Engineer: The target is a DUF541 domain-containing protein from Metabacillus.

Target sequence: MAIRPYYFKSSLPINDKHHNGKLTVEGKGIITTKPDKASITLGIITEDQDVIKAQNKNSIITNNVINSLRKSGISNNQIQTISYTIQPLYQYIDEQNVLTGYKISHILEVTLLDLDLIGEVYKVAVSSGANISEGLKFSLSNENYYYDEALKKALKQATLKAISLGQQMGVNINTIPTKITENSSPQPLRDVMYSFTAETNFQDTPPIQKRDISIEANLTAVYYY

Starting minibinder sequence: MKSIEIKMEMEKNPVEATQEILEMLLAFFGDDARVPSLTLKPKSKDKATANMKLTTKDSDIFVNIDLIQEGDFTFVDMYIEEKEKN

Predicted structure:
Amino acid sequence: MAIRPYYFKSSLPINDKHHNGKLTVEGKGIITTKPDKASITLGIITEDQDVIKAQNKNSIITNNVINSLRKSGISNNQIQTISYTIQPLYQYIDEQNVLTGYKISHILEVTLLDLDLIGEVYKVAVSSGANISEGLKFSLSNENYYYDEALKKALKQATLKAISLGQQMGVNINTIPTKITENSSPQPLRDVMYSFTAETNFQDTPPIQKRDISIEANLTAVYYY
Amino acid sequence: MKSIEIKMEMEKNPVEATQEILEMLLAFFGDDARVPSLTLKPKSKDKATANMKLTTKDSDIFVNIDLIQEGDFTFVDMYIEEKEKN
């Protein structure tokens, strides 16, 4: 039975010959940082038999929400509509679908750079007539910067792997990769989402926690030897 | 089948402009008009699209609207197609 040391150090016969071989390795880089940005999705739903009345109700409540948010220090450029929809409502009556009215959904996104305002935004919006929340998302204002840093770490890890494997193989690795394949995108690993409806009290909402955001980059690198 | 393109400049944001356009269309097509759907979504920072379907006893009306916001104004490019029912 032949047992070889797992970490045998061989420094003398590093082979200078090119073998025309290739070594493919994966690298991963992770940057962990605190979020500096939050996006809150809020909705105003109104209903009426008359579509124009439903629309007018929606406008009044939406304006009230926006104005109340402005009084709390949220500027107009932090509030945007992500959808406005009208859909008919039906009831099944006497074996027929009967039009009974219209449902209007106006969905707003509120973007915050001061994360201490999250609770106030929810409180103000609900008090002013918002009756849907579709989520809370934490993010970074400069995600591309952190992703580029994660890519650099991923490449560094891949190159260190290639060097280590080359030493074990007794070959001279060209440490400049001939091919790099980016297997990832500049998105956080995950978001923490919170939601409620008009039927939900804030007392039922979990505590809002600011968690570190991790941005991961993955790549495959090819090295010749 | 009848179609028309209408261009307008409205001193309203895109949502308010879309709401007013719906009111004008309902006034034009009359009391029996229904709204099977309306959707407004942003396309980019200053651009949005709105799509409406209206029905009357005699026609289906399809409306496609491109909206561009510049300051306090929304520029509207609206395509309306009316298809008569049998």
């Amino acid at each position: 039975m032949a047992i070889r040391p797992y970490y045998f150090k061989s420094s003398l016969p590093i082979n200078d010959k090119h073998h025309n071989g290739k070594l493919t390795v994966e690298g991963k880089g992770i940057i962990t940082t605190k979020p500096d940005k939050a996006s809150i999705t809020l909705g105003i739903i109104t209903e009426d038999q008359d579509v124009i009345k439903a629309q007018n109700k929606n406008s009044i409540i939406t304006n009230n929400v926006i104005n109340s948010l402005r009084k709390s220090g949220i500027s107009n450029n932090q509030i945007q509509t992500i959808s406005y929809t009208i859909q008919p409502l039906y009831q099944y009556i006497d074996e027929q679908n009967v039009l009974t009215g219209y449902k209007i959904s106006h969905i707003l996104e509120v973007t915050l750079l001061d994360l201490d305002l999250i609770g106030e935004v929810y409180k103000v919006a609900v008090s002013s007539g918002a009756n849907i929340s579709e989520g809370l998302k934490f993010s970074l204002s400069n995600e591309n910067y952190y992703y580029d840093e994660a890519l650099k770490k991923a490449l560094k890890q891949a190159t260190l792997k290639a060097i280590s494997l080359g030493q074990q193989m007794g070959v001279n690795i060209n440490t400049i990769p001939t091919k790099i394949t980016e297997n990832s995108s500049p998105q956080p690993l995950r978001d923490v989402m919170y939601s409620f409806t008009a039927e939900t009290n804030f007392q039922d909402t979990p505590p809002i926690q600011k968690r570190d955001i991790s941005i991961e980059a993955n790549l495959t690198a090819v090295y010749y030897y | 089948m009848k179609s028309i393109e209408i261009k307008m400049e409205m001193e309203k944001n895109p949502v308010e402009a879309t709401q007013e356009i719906l009111e004008m269309l309902l006034a034009f097509f009359g009391d029996d008009a229904r709204v099977p759907s309306l959707t407004l979504k942003p396309k980019s920072k200053d651009k949005a699209t709105a799509n409406m379907k209206l029905t009357t006893k005699d026609s289906d009306i399809f409306v496609n609207i491109d909206l561009i916001q510049e300051g306090d104004f929304t520029f509207v490019d609206m395509y309306i197609e009316e298809k008569e029912k049998n």

Analyst: All structures and binding effects discussed here are inferred by computation, not measured.

Engineer: What is the impact on binding strength of changing the binder's Leu40 to Met and Pro42 to Ala?

Analyst: Predicted binding strength is essentially unaffected, so the baseline stays. Both positions lie on binder strand 2. Met40 keeps leucine's backbone hydrogen bond with target Tyr84. Ala42 still packs against target Ile82 and, having the amide hydrogen that proline lacks, adds a backbone bond to it. Binder Ser44 also gains a backbone bond to target Gln80, yet these additions bring no clear advantage.

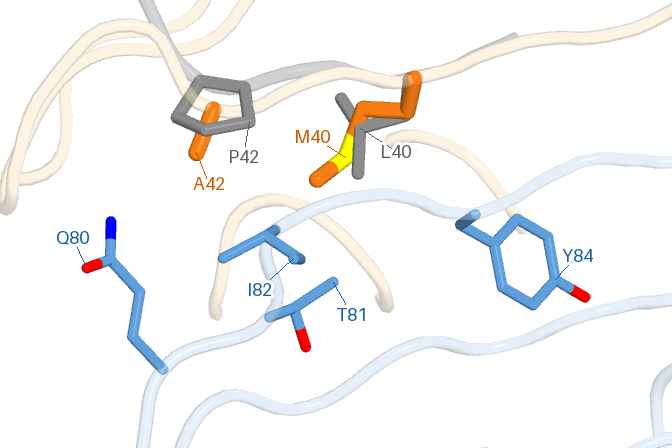
Leu40 to Met and Pro42 to Ala, with old side chains gray, new ones orange, and target Gln80, Thr81, Ile82 and Tyr84 blue. Dashes in these pictures mark polar contacts in a single prediction; the discussion ignores those that don't recur across predictions.

Engineer: Does Gln19 to Ser with Leu38 to Tyr favour binding or disfavour it?

Analyst: It strongly disfavours predicted binding. In the baseline, Gln19 on binder helix 1 hydrogen-bonds to target Gln55, Ser59 and Tyr84, while Leu38 on strand 2 rests against target Tyr84 and Ile86. The variant has no reliable placement. Serine may be too short, or tyrosine too bulky.

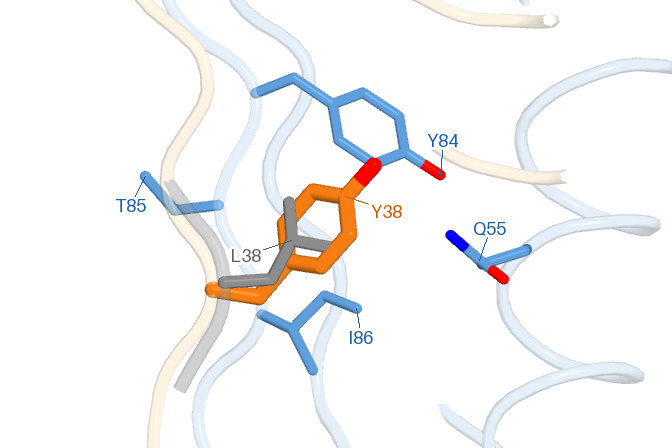
Leu38 to Tyr beside target Gln55, Tyr84, Thr85 and Ile86.

Engineer: Suppose Leu38 to Phe and Pro42 to Asn were present. Would this be a poorer binder?

Analyst: Yes, a poorer one is predicted. Phe38 retains leucine's contacts. Asn42 hydrogen-bonds to the target backbone at Thr81 and Ile82 but gives up proline's packing on Ile82. That loss, or an awkward fit of the larger ring, could be responsible.

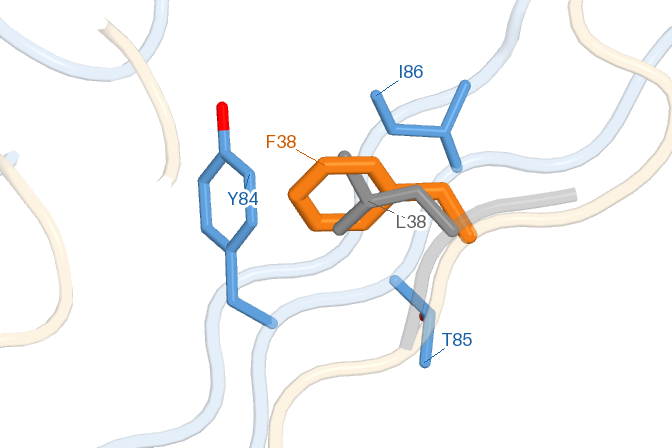
Leu38 to Phe beside target Tyr84, Thr85 and Ile86.

Engineer: Do Glu23 to Val and Thr39 to Gln leave affinity intact?

Analyst: No, modelled affinity drops. Glu23 on binder helix 1 packs against target Ile52 and hydrogen-bonds to Gln55, whereas valine hardly reaches either. Gln39 keeps threonine's contact with target Thr85, making position 23 the likelier cause.

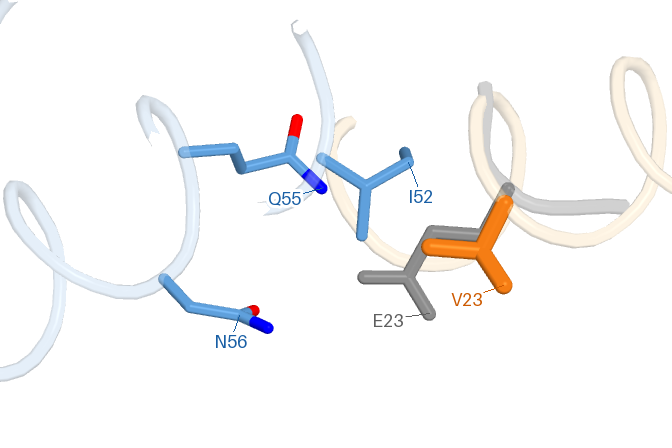
Glu23 to Val beside target Ile52, Gln55 and Asn56.

Engineer: How do Leu38 to Glu and Leu40 to Tyr affect binding strength?

Analyst: Computed binding strength decreases sharply, and no dependable complex emerges. The two leucines pair through their backbones with target Ile86 and Tyr84. Putting a charge against those hydrophobic side chains is plausibly costly, though Tyr40 may also crowd the site.

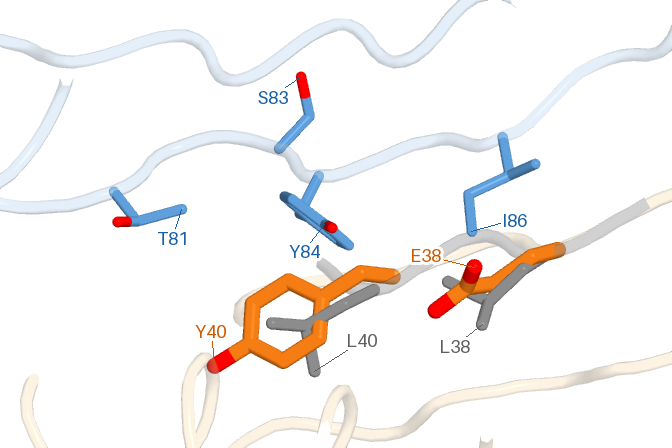
Leu38 to Glu and Leu40 to Tyr, overlaid on the baseline pose beside target Thr81, Ser83, Tyr84 and Ile86.

Engineer: Is binding favoured or disfavoured by Glu23 to Gln with Pro42 to Ala?

Analyst: Disfavoured, according to the prediction. Gln23 still meets target Ile52 but loses the hydrogen bond to Gln55. Binder Gln19 also loses its Gln55 contacts, and binder Leu26 its packing on Ile52. The extra backbone bonds around Ala42 reappear, so I suspect the loss of glutamate, which may steady the helix against the target.

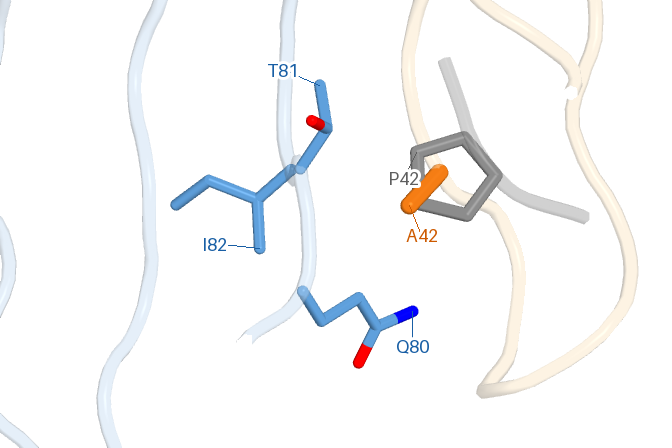
Pro42 to Ala beside target Gln80, Thr81 and Ile82.

Engineer: With Leu26 to Ala and Leu38 to Ala, would the binder be poorer?

Analyst: Yes, it is expected to be much poorer, and its position becomes uncertain. Leu26 on helix 1 covers target Ile52, and Leu38 covers target Tyr84 and Ile86. Trimming both probably removes too much hydrophobic contact.

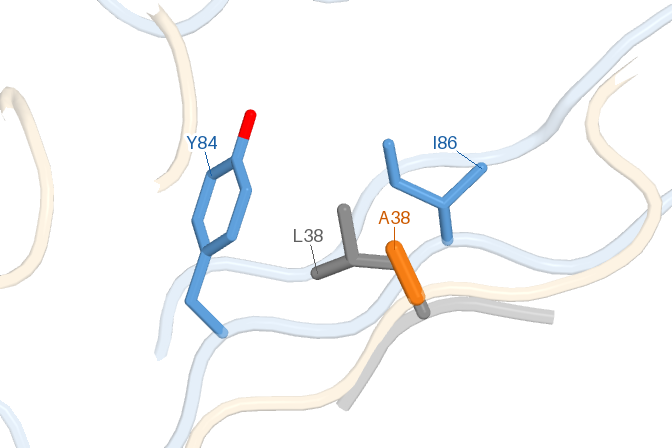
Leu38 to Ala, overlaid on the baseline pose beside target Tyr84 and Ile86.

Engineer: Does affinity stay intact with Glu11 to Lys and Pro42 to Ala?

Analyst: Yes, predicted affinity is about the same, and the baseline stands. Position 11, in a binder loop, has no lasting target contact either way. The backbone bonds to target Ile82 and Gln80 return, perhaps offset by those lost from binder Gln19 to target Gln55 and binder Val35 to target Tyr102.

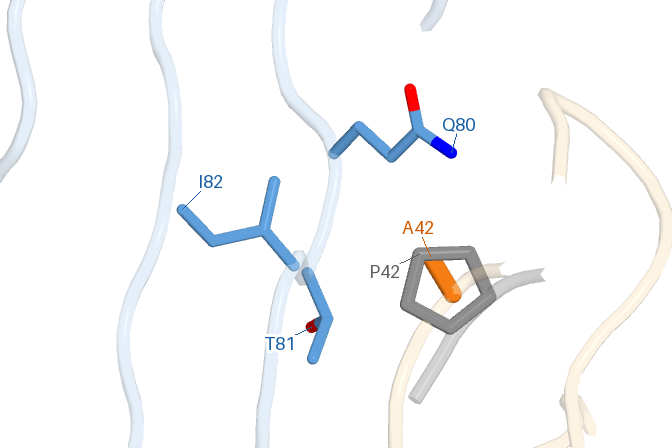
Pro42 to Ala with target Gln80, Thr81 and Ile82.

Engineer: What do Pro36 to Met and Lys45 to Arg do to binding strength?

Analyst: Predicted binding strength increases, and this variant becomes the baseline. Pro36 on strand 2 only grazes target Pro88, and methionine grazes Tyr90 too. In the binder loop, Arg45 brushes target Asn77 and Gln80, where lysine has no consistent contact. Binder Val35 gains packing on target Ile86 but loses its bond to Tyr102. These small shifts do not clearly explain the gain.

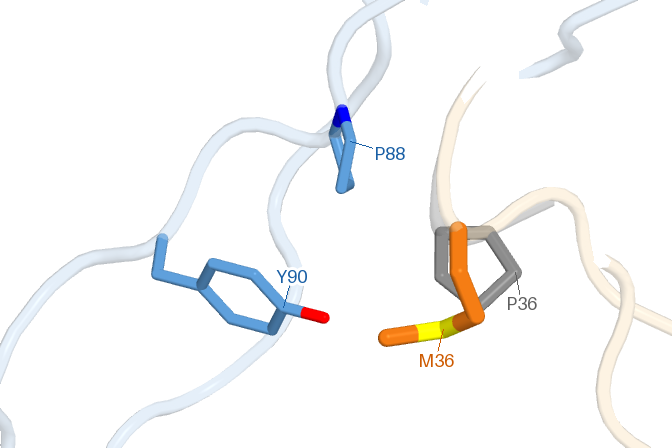
Pro36 to Met beside target Pro88 and Tyr90.

Engineer: Does Ile4 to Ala with Pro42 to Ala favour binding or disfavour it?

Analyst: It favours modelled binding, and both substitutions join the baseline. Position 4 on strand 1 has no steady target contact before or after. Ala42 and Ser44 again add backbone bonds, while binder Leu40 now packs against target Tyr84 and binder Arg45 against target Asn77. Longer strand pairing may help, but earlier Ala42 variants show no gain, so alanine there cannot take sole credit.

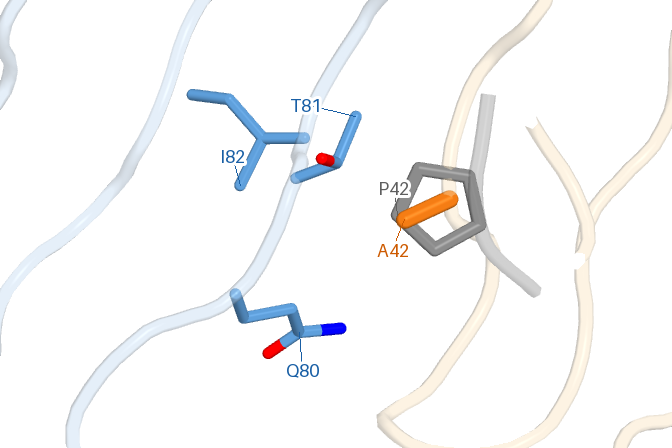
Pro42 to Ala alongside target Gln80, Thr81 and Ile82.

Engineer: Suppose we add Gln19 to Leu and Arg45 to Asn. Would binding be poorer?

Analyst: Yes, far poorer in the prediction. Leu19 still packs against target Gln55 and Tyr84 but cannot make glutamine's hydrogen bonds to Ser59 and Tyr84. Asn45 loses arginine's packing on target Asn77. Binder Glu23 also lets go of target Ile52 and Gln55, and binder Leu38 of Tyr84. Gln19 may therefore position its neighbours, although either substitution could contribute.

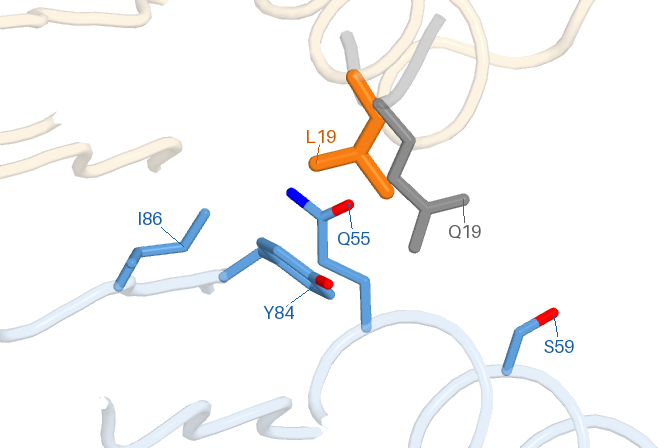
Gln19 to Leu beside target Gln55, Ser59, Tyr84 and Ile86.

Engineer: Do Thr39 to Val and Leu40 to Met preserve affinity?

Analyst: Yes, computed affinity is intact, though neither is carried forward. Valine sits against target Thr85 as threonine does, suggesting the hydroxyl is dispensable. Met40 keeps both the packing and the backbone bond with target Tyr84.

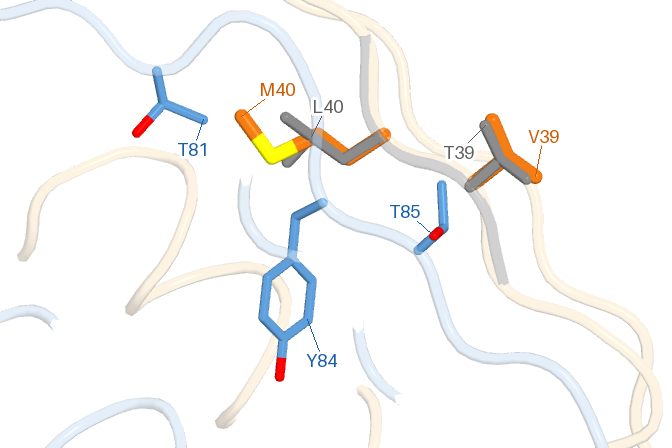
Leu40 to Met and Thr39 to Val beside target Thr81, Tyr84 and Thr85.

Engineer: What is the impact of Thr39 to Val with Glu84 to Pro?

Analyst: Expected binding strength is about unchanged, so the baseline holds. Val39 again preserves the contact with target Thr85. The binder's position 84, on strand 5, makes no sustained target contact as either residue.

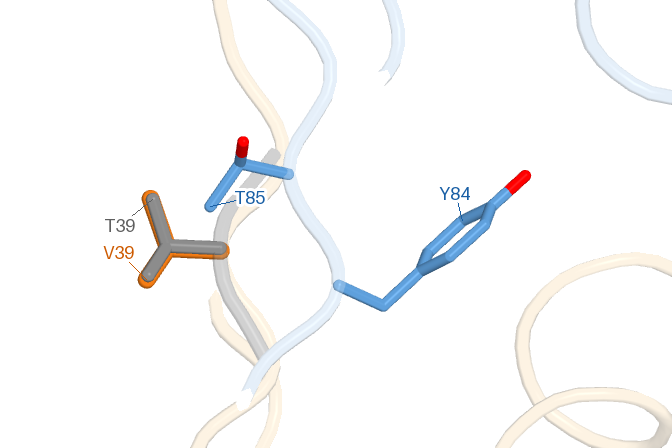
Thr39 to Val beside target Tyr84 and Thr85.

Engineer: Do Leu22 to Lys and Lys41 to Tyr work for binding or against it?

Analyst: Heavily against it in the prediction, with no trustworthy bound arrangement. Leu22 on helix 1 only skims target Gln55 and Ile86, and Lys41 on strand 2 skims target Ile82 and Ser83, so lost contacts explain little. A charge near Ile86 might disturb the interface or the binder's own packing, but Tyr41 cannot be ruled out.

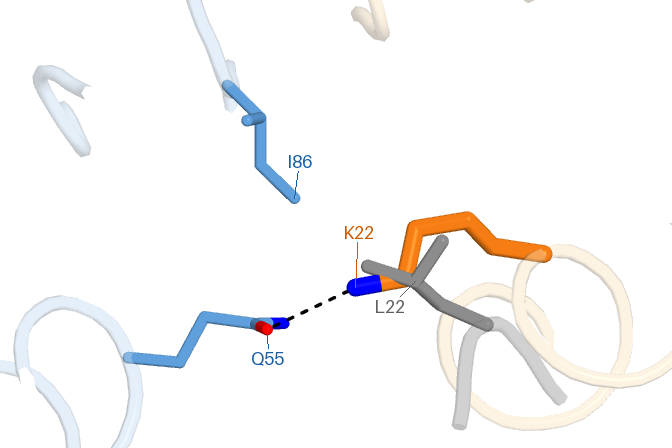
Leu22 to Lys beside target Gln55 and Ile86.

Engineer: Would Leu40 to Met and Ser44 to Ala make a poorer binder?

Analyst: No, it is modelled as about equally good, and the baseline remains. Met40 keeps the backbone bond with target Tyr84, though not the packing. Ala44 retains the bond to target Gln80, which evidently needs no serine hydroxyl.

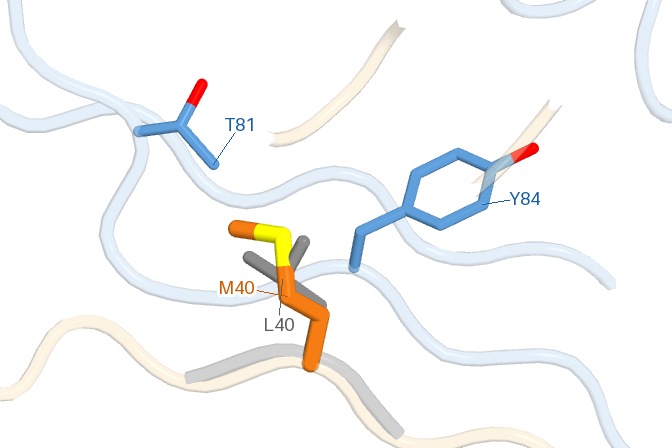
Leu40 to Met beside target Thr81 and Tyr84.

Engineer: Do Thr49 to Val and Ile65 to Leu leave affinity intact?

Analyst: Yes, predicted affinity holds, and neither is adopted. These positions, on binder strands 3 and 4, have no persistent target contact before or after.

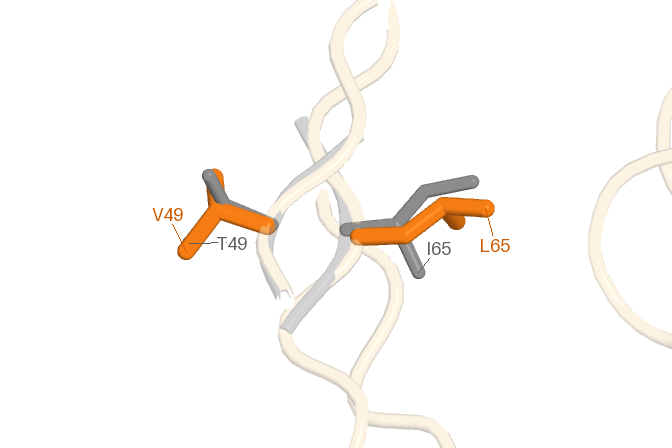
Thr49 to Val and Ile65 to Leu, with no target residue close enough to draw.

Engineer: Which design is best overall?

Analyst: The predictions favour the baseline carrying Ile4 to Ala, Pro36 to Met, Pro42 to Ala and Lys45 to Arg. It improves on the start and has a confidently modelled interface.

Final sequence: MKSAEIKMEMEKNPVEATQEILEMLLAFFGDDARVMSLTLKAKSRDKATANMKLTTKDSDIFVNIDLIQEGDFTFVDMYIEEKEKN

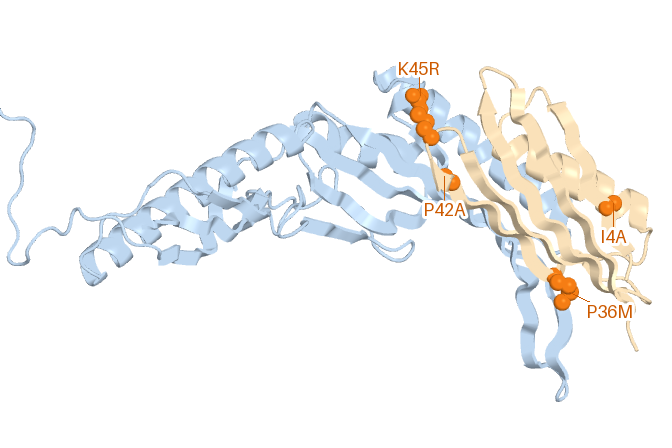
The final complex, with the target pale blue, the binder pale orange and the substituted side chains as orange spheres.

Engineer: What does this target want from a binder?

Analyst: The predictions favour a strand whose backbone at binder positions 38, 40, 42 and 44 bonds to target Ile86, Tyr84, Ile82 and Gln80. They prefer leucine at 38, while alanine at 42 allows both pairing and packing. They tolerate threonine or valine at 39, leucine or methionine at 40, and serine or alanine at 44. At either end, binder Val35 meets target Val51 and binder Arg45 meets target Asn77.

On the binder helix, the favoured design sets hydrophobic Val15 against target Thr81, Tyr84 and His106, with polar Gln19 bonding to target Ser59 and Tyr84, and Glu23 to target Gln55. The predictions discourage replacing Gln19 or Glu23, putting aromatic, charged or tiny residues at 38, charging position 22 or shrinking Leu26, although each warning rests on paired substitutions.